A tryptophan, at the point where a loop runs into a helix, marks the site studied here on a ClpS core domain-containing adaptor protein from the Bacteroidota/Chlorobiota group. The binder was a 119-residue nanobody. All structures and outcomes below were predicted computationally, not measured, and real binding may differ.

Target sequence: MEEVKTFSGSGTGQDVERKLILFNSNHFWEEVITQLQKATGFDLVHCEQIAIIAHTKGKAVVKSGDMEDLMKIESILKEINLVTKIE

Starting nanobody: QGQLVESGGGLVQPGGSLRLSCADAGSSIRLSPMAWYRQAPGKERELVARIFGGGITEYADFVKGRFTISRDNAKSTLYLQMNSLKPEDTAMYYCAREIRRGSDIEDYWGQGTRVTVSA

Predicted starting complex, target first:
């Protein structure tokens, strides 16, 4: 009853939207921006905005989405030891 | 190792204009931001304006719309258009290529060009 009643509303496509956070670091600007492009596929201006916000505010949201998508992006960012968190 | 060469400084009256130029012999500036800094006698060097490879710009609060940073990638040249100059803008102006995010100690600096604004 309770399990069946919630199945259609709870079982698929309803994961809480998460946020992938990038923190500031002492990396070269070029390598951060390039790695963001590689990980996200976002255009140059978008990746620069993320890097600037992380630099000026200490952290920036890279992307919101489901956990599986964000984990793929995070794994690419960590190839050069960028500091990230999924919230 | 590119060299940065500033020019265009000089003596102007208050309210006047100058256009500073910075030639960058290095070719690897596309994604690194470039900036203008200034230093008045007895004061610390301070940011004036910064421009990123994608065209995003940042200005110090004291600029208040009077200065415009721009770059011509084909000529590898950075510009600072300075309008409505005030005596407090008197300083040595330096061009910089900012390579590392957390520290400017590894940045490349030019020799500077002097701007004097006298009543």
């Amino acid at each position: 009853m309770e399990e069946v009643k919630t199945f259609s509303g709870s079982g698929t496509g309803q994961d809480v939207e998460r946020k992938l956070i990038l923190f500031n670091s002492n990396h070269f600007w070029e390598e951060v921006i390039t790695q963001l492009q590689k990980a996200t596929g976002f255009d140059l201006v978008h990746c620069e905005q993320i890097a600037i916000i992380a630099h000026t505010k200490g952290k920036a949201v890279v992307k919101s989405g489901d956990m599986e998508d964000l984990m793929k992006i995070e794994s690419i960012l960590k190839e050069i030891n960028l500091v990230t968190k999924i919230e | 190792q590119g060299q940065l060469v500033e020019s265009g400084g000089g003596l102007v009256q208050p309210g006047g204009s100058l256009r500073l130029s910075c030639a960058d012999a290095g070719s690897s500036i596309r994604l690194s931001p470039m900036a203008w800094y200034r230093q008045a006698p007895g004061k610390e060097r301070e940011l004036v304006a910064r421009i990123f490879g994608g065209g995003i710009t940042e200005y110090a609060d004291f600029v208040k719309g009077r200065f415009t940073i721009s770059r011509d990638n084909a000529k590898s040249t950075l510009y600072l258009q300075m309008n409505s100059l005030k005596p407090e803008d008197t300083a040595m102006y330096y061009c910089a290529r900012e390579i590392r995010r957390g520290s400017d100690i590894e940045d490349y600096w030019g020799q500077g060009t002097r701007v004097t604004v006298s009543a």

Numbering runs sequentially along each chain and follows no antibody scheme. In the starting model, the target's Trp29 met all three binding loops, through Pro33 in CDR1, Phe52 in CDR2, and Ile99 and Arg101 in CDR3. CDR2 also lay against the target helix bearing Glu48 and Ile52, while CDR3 followed the target loop from Asn24 to Phe28. Each round changed the running best nanobody and was compared with it.

Round 1 introduced R30S in CDR1 and left the modelled interaction essentially unchanged. Neither arginine nor serine kept a stable contact with the target, and the starting design remained the running best.

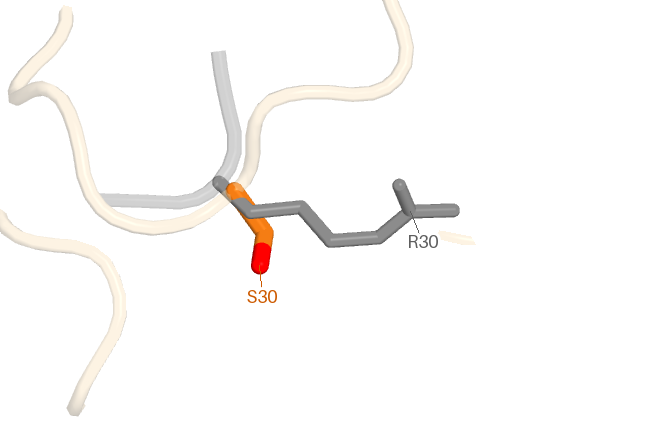
The R30S change, with the old side chain in gray and the new in orange; target residues, blue in close-ups, are too distant to appear here. Dashes in these pictures mark polar contacts in a single prediction; a bond that most other predictions lack is treated as absent in the text.

In round 2, S28T in CDR1 gave neither a predicted gain nor a loss and was not kept. Threonine added a methyl group at a position that had no lasting hold on the target before or after.

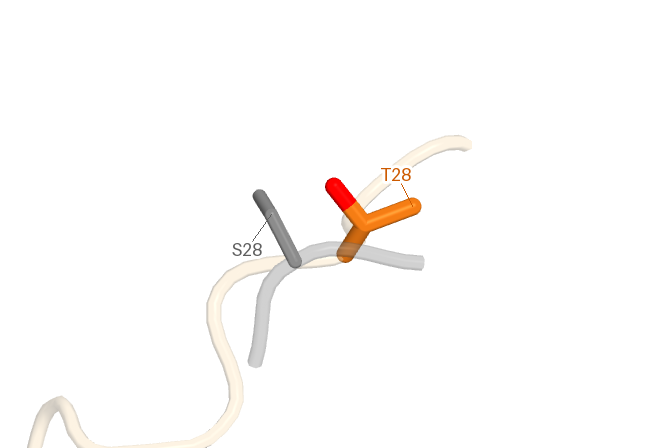
The S28T change, with no target residue near enough to draw.

Round 3 combined P33W/G54H, in CDR1 and CDR2, and the modelled interaction got weaker. Pro33 had rested against the target's Trp29, and the Gly54 backbone had hydrogen-bonded to the target's Glu48. The variant could not be placed reliably on the target and was discarded. Added bulk at either position may have been responsible.

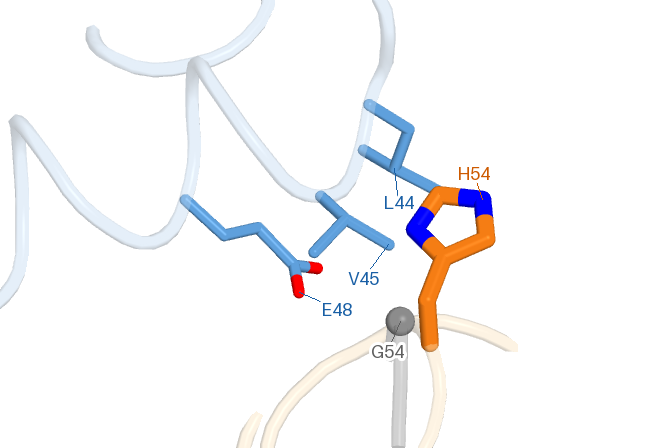
G54H beside target Leu44, Val45 and Glu48, with the variant superimposed on the earlier design's pose.

P33R alone, in round 4, produced a predicted loss and was dropped. A long, charged side chain replaced the compact ring that had lain on the target's Trp29, and the binding orientation became uncertain. Proline often stacks well on aromatic rings, a fit that arginine may not have reproduced.

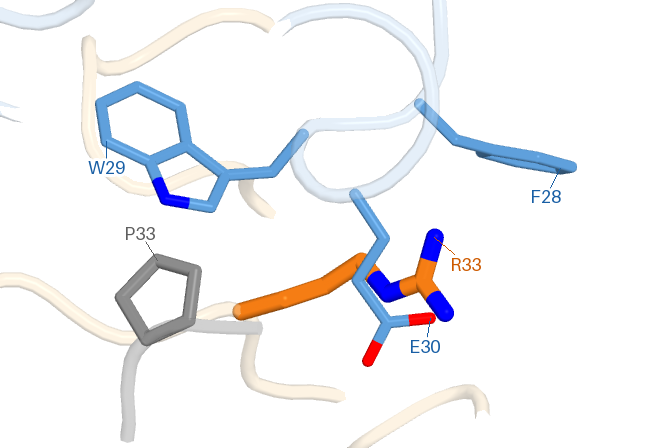
P33R with target Phe28, Trp29 and Glu30.

Round 5 paired P33A/E58N, which weakened the modelled interaction and was not retained. Pro33 had touched the target's Trp29, whereas Glu58 in CDR2 had only grazed the target's Ile52. No dependable arrangement emerged for the variant. If the small alanine was responsible, crowding alone could not explain the sensitivity of position 33.

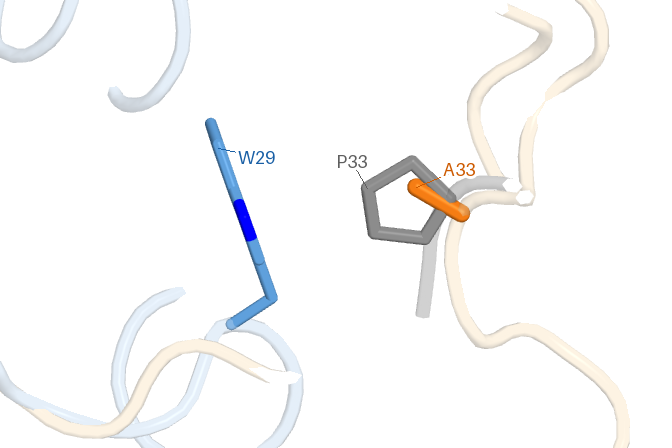
P33A beside target Trp29, with the variant superimposed on the earlier design's pose.

With G54I/R100T in round 6, the prediction stayed about level. In CDR2, Ile54 kept the backbone bond to target Glu48 and added packing against Glu48 and Ile52, but the binder's Ile56 lost contact with target Gln49 and Ile52. In CDR3, Thr100 still touched target Phe28 but lacked arginine's bond to the Asn26 backbone. New and lost contacts may have offset each other, and neither change was kept.

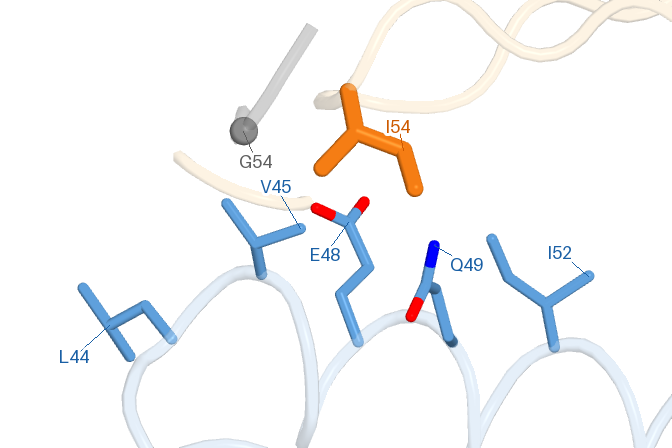
G54I with target Leu44, Val45, Glu48, Gln49 and Ile52.

Round 7, I56F in CDR2, made no appreciable predicted difference and was set aside. Isoleucine had spanned Val45, Glu48, Gln49 and Ile52 on the target helix, while phenylalanine reached only Ile52. The broader coverage therefore seemed dispensable.

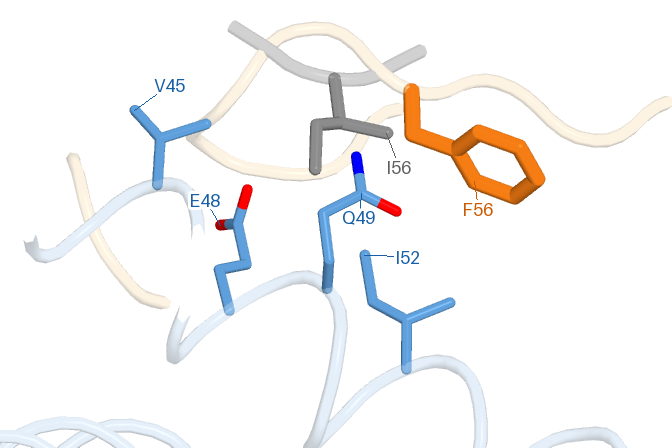
I56F with target Val45, Glu48, Gln49 and Ile52.

Round 8 placed R101S in CDR3, and the modelled interaction held steady. Arginine had hydrogen-bonded to target Asn24 and Ala51 and lain against His27, Phe28, Trp29 and Val32. Serine retained the Trp29 contact and the bonds from its backbone to His27 and His55, and its hydroxyl reached the backbones of target Ser25 and His27. The binder's Gly102 also gained a backbone bond to Ser25. These bonds may have compensated for the lost side chain, and the running best stood.

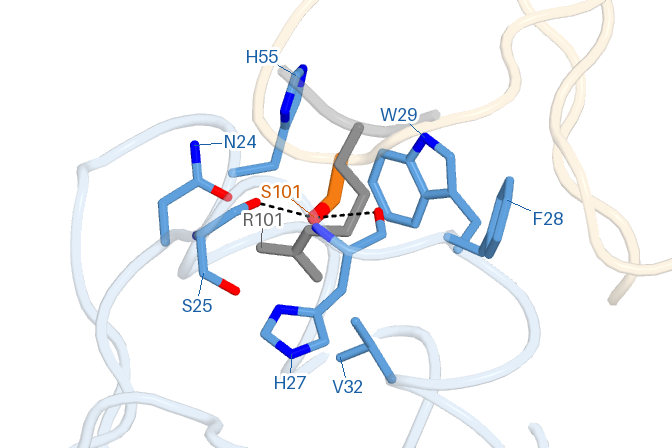
R101S with target Asn24, Ser25, His27, Phe28, Trp29, Val32 and His55.

In round 9, P33Q in CDR1 brought a predicted loss and was rejected. Without proline against the target's Trp29, the model again failed to settle on a placement. Variants with aromatic, charged, small and polar replacements had all fared worse, suggesting that proline's ring shape or its restraint of the backbone mattered.

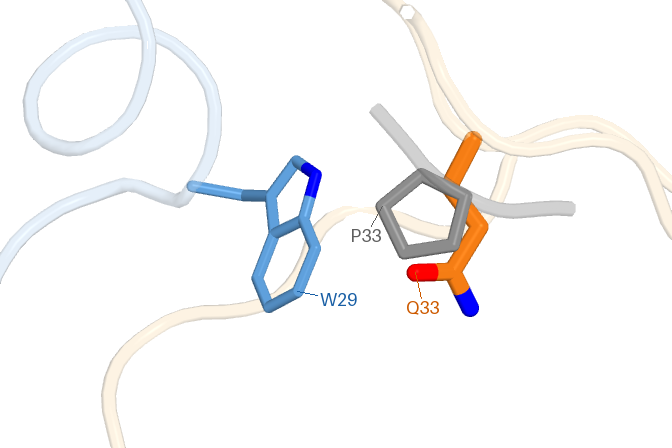
P33Q beside target Trp29.

Round 10 introduced I29F/R100W and gave a large predicted gain. Binder position 29, in CDR1, made no stable target contact with either side chain. In CDR3, Arg100 had touched target Phe28 and bonded to the Asn26 backbone, whereas Trp100 lay against target Trp29 and His55 and took over Ile99's backbone pairing with Trp29. Likewise, Gly102 replaced Arg101 as the backbone partner of target His27 and also bonded to His55, while the binder's Ser32 gained a hydrogen bond to target Glu30.

CDR3 had apparently slipped by one residue along the target, plausibly because the broad indole ring fitted well against the target's aromatic side chains. This round did not separate the two changes, and both entered the new running best.

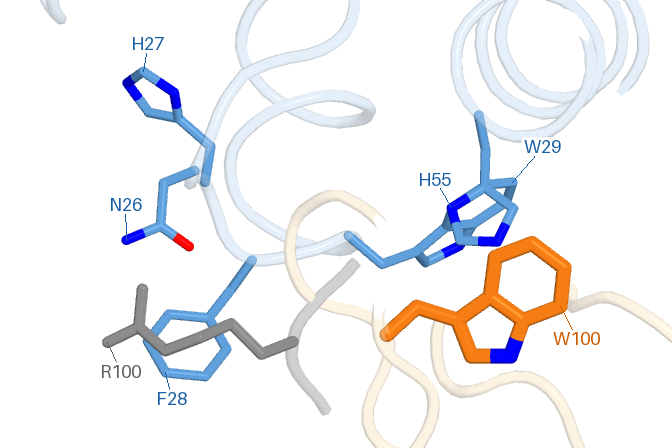
R100W with target Asn26, His27, Phe28, Trp29 and His55.

Under L31I/W100S, in round 11, the modelled interaction got much weaker. In CDR1, Leu31 had touched target Glu30 and Leu44 and bonded through its backbone to Trp29; isoleucine touched Glu30 and Ile33 instead. Ser100 only brushed target Phe28 and Trp29. The backbone pairing with Trp29 reverted to Ile99, and the bonds recently gained by Ser32 and Gly102 disappeared. This was consistent with Trp100 holding CDR3 in its new alignment, although L31I may have contributed. The pair was discarded.

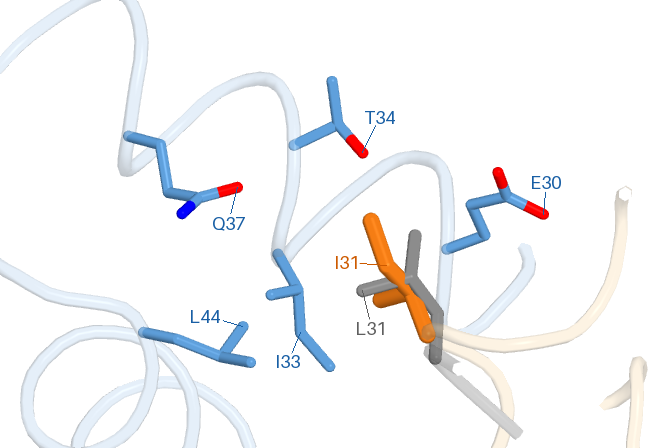
L31I with target Glu30, Ile33, Thr34, Gln37 and Leu44.

Round 12 made the CDR3 change D107P, a predicted gain that was carried into the running best. Neither residue had a persistent target contact, and a hydrogen bond from the binder's Ser103 to target Asn24 was lost, so the contacts did not explain the result. Proline may have stiffened the loop in a useful shape.

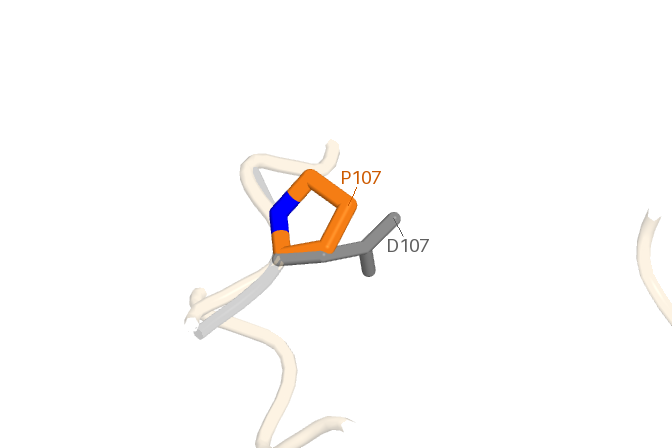
The D107P change, with no target residue near enough to draw.

E58D in CDR2, in round 13, was neutral in the prediction and was not adopted. Shortening the acidic side chain removed only a glancing contact with target Ile52, which apparently contributed little.

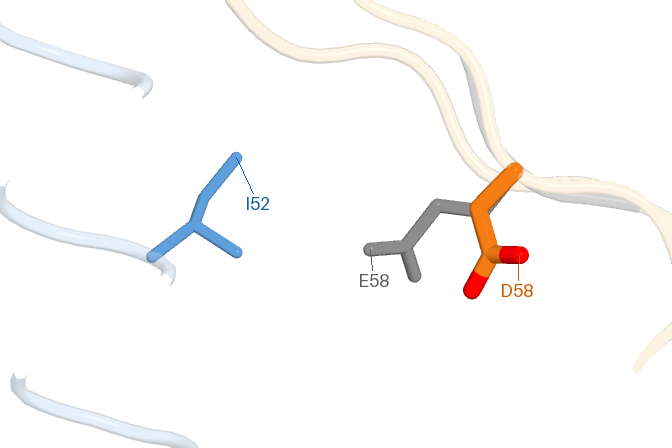
E58D beside target Ile52.

Round 14 changed adjacent CDR3 residues, R101L/G102S, with a large predicted loss. Arg101 had contacted target Asn26 and Phe28, and the Gly102 backbone had bonded to target Asn24, Ser25, His27 and His55. Ser102 kept only the Ser25 bond, while Leu101 took over those to His27 and His55 and settled against target Asn24, Trp29, Val32 and Ala51. The binder's Ile99 again paired with Trp29, and Ser32 lost its bond to target Glu30. A side chain at 102 may have prevented the close approach that glycine allowed, but neither change was tested alone, and neither was kept.

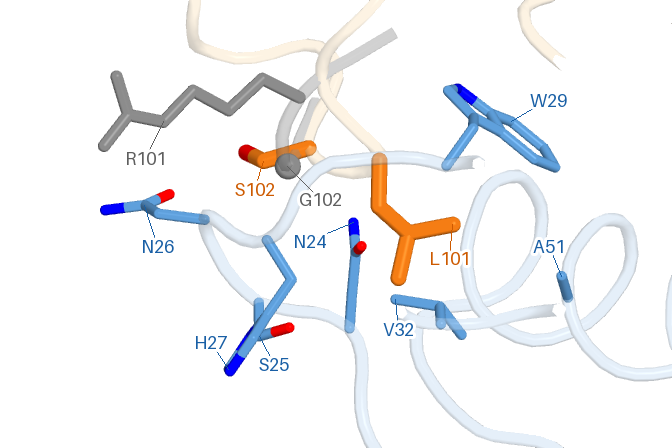
R101L/G102S with target Asn24, Ser25, Asn26, His27, Trp29, Val32 and Ala51.

In round 15, E58D/I99T left the modelled interaction much as it was, and the running best stood. Asp58 again fell short of target Ile52. In CDR3, threonine preserved isoleucine's contact with target Phe28, suggesting that a smaller branched side chain sufficed.

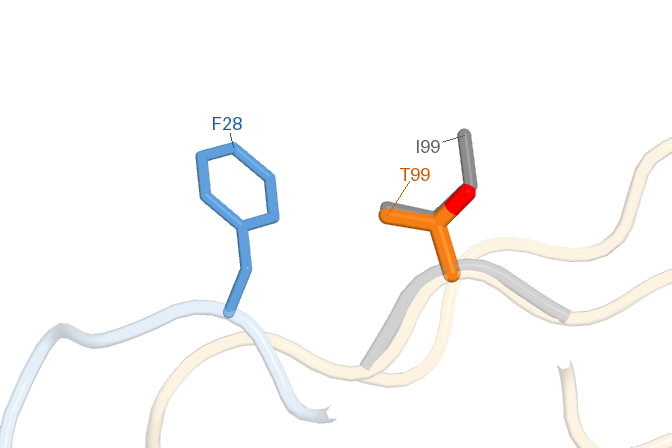
I99T beside target Phe28.

Round 16 tested W100L in CDR3, and the modelled interaction got weaker. Leucine maintained both the backbone pairing and the packing with target Trp29 but did not reach His55. This isolated change supported a role for the larger aromatic ring, probably in bridging both target residues, and tryptophan was retained.

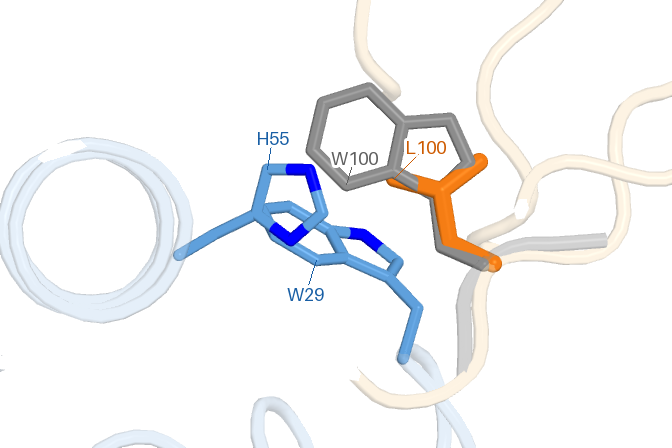
W100L with target Trp29 and His55.

The best design overall carried I29F/R100W/D107P, with a confidently modelled interface and a large predicted gain over the start.

Final nanobody: QGQLVESGGGLVQPGGSLRLSCADAGSSFRLSPMAWYRQAPGKERELVARIFGGGITEYADFVKGRFTISRDNAKSTLYLQMNSLKPEDTAMYYCAREIWRGSDIEPYWGQGTRVTVSA

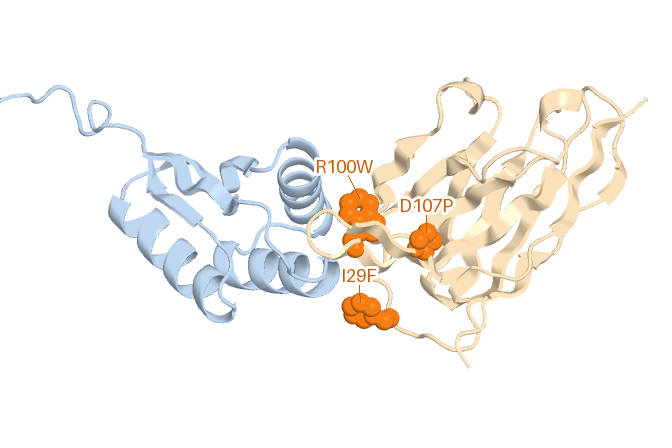
The whole final complex, with the target in pale blue, the binder in pale orange and the side chains changed by I29F/R100W/D107P as orange spheres.

Taken together, the predictions favored a binder that surrounds the target's Trp29 and pairs its own backbone with the adjoining loop. On the nanobody, this meant proline at 33 against Trp29, tryptophan at 100 spanning Trp29 and His55, and probably glycine at 102 beside Arg101. Leu31 and Ser32 engaged target Glu30, the aromatic Phe52 touched target Trp29 and Ile52, and the CDR2 backbone bonded to target Glu48, although these contributions were not isolated. Away from the contacts, proline was favored at 107, while the value of Phe29 remained unresolved. Binder positions 28, 30, 56, 58 and 99 tolerated the changes tried, without benefit. The predictions argued against replacing Pro33, shrinking Trp100, or altering Arg101 and Gly102 together once that tryptophan was in place.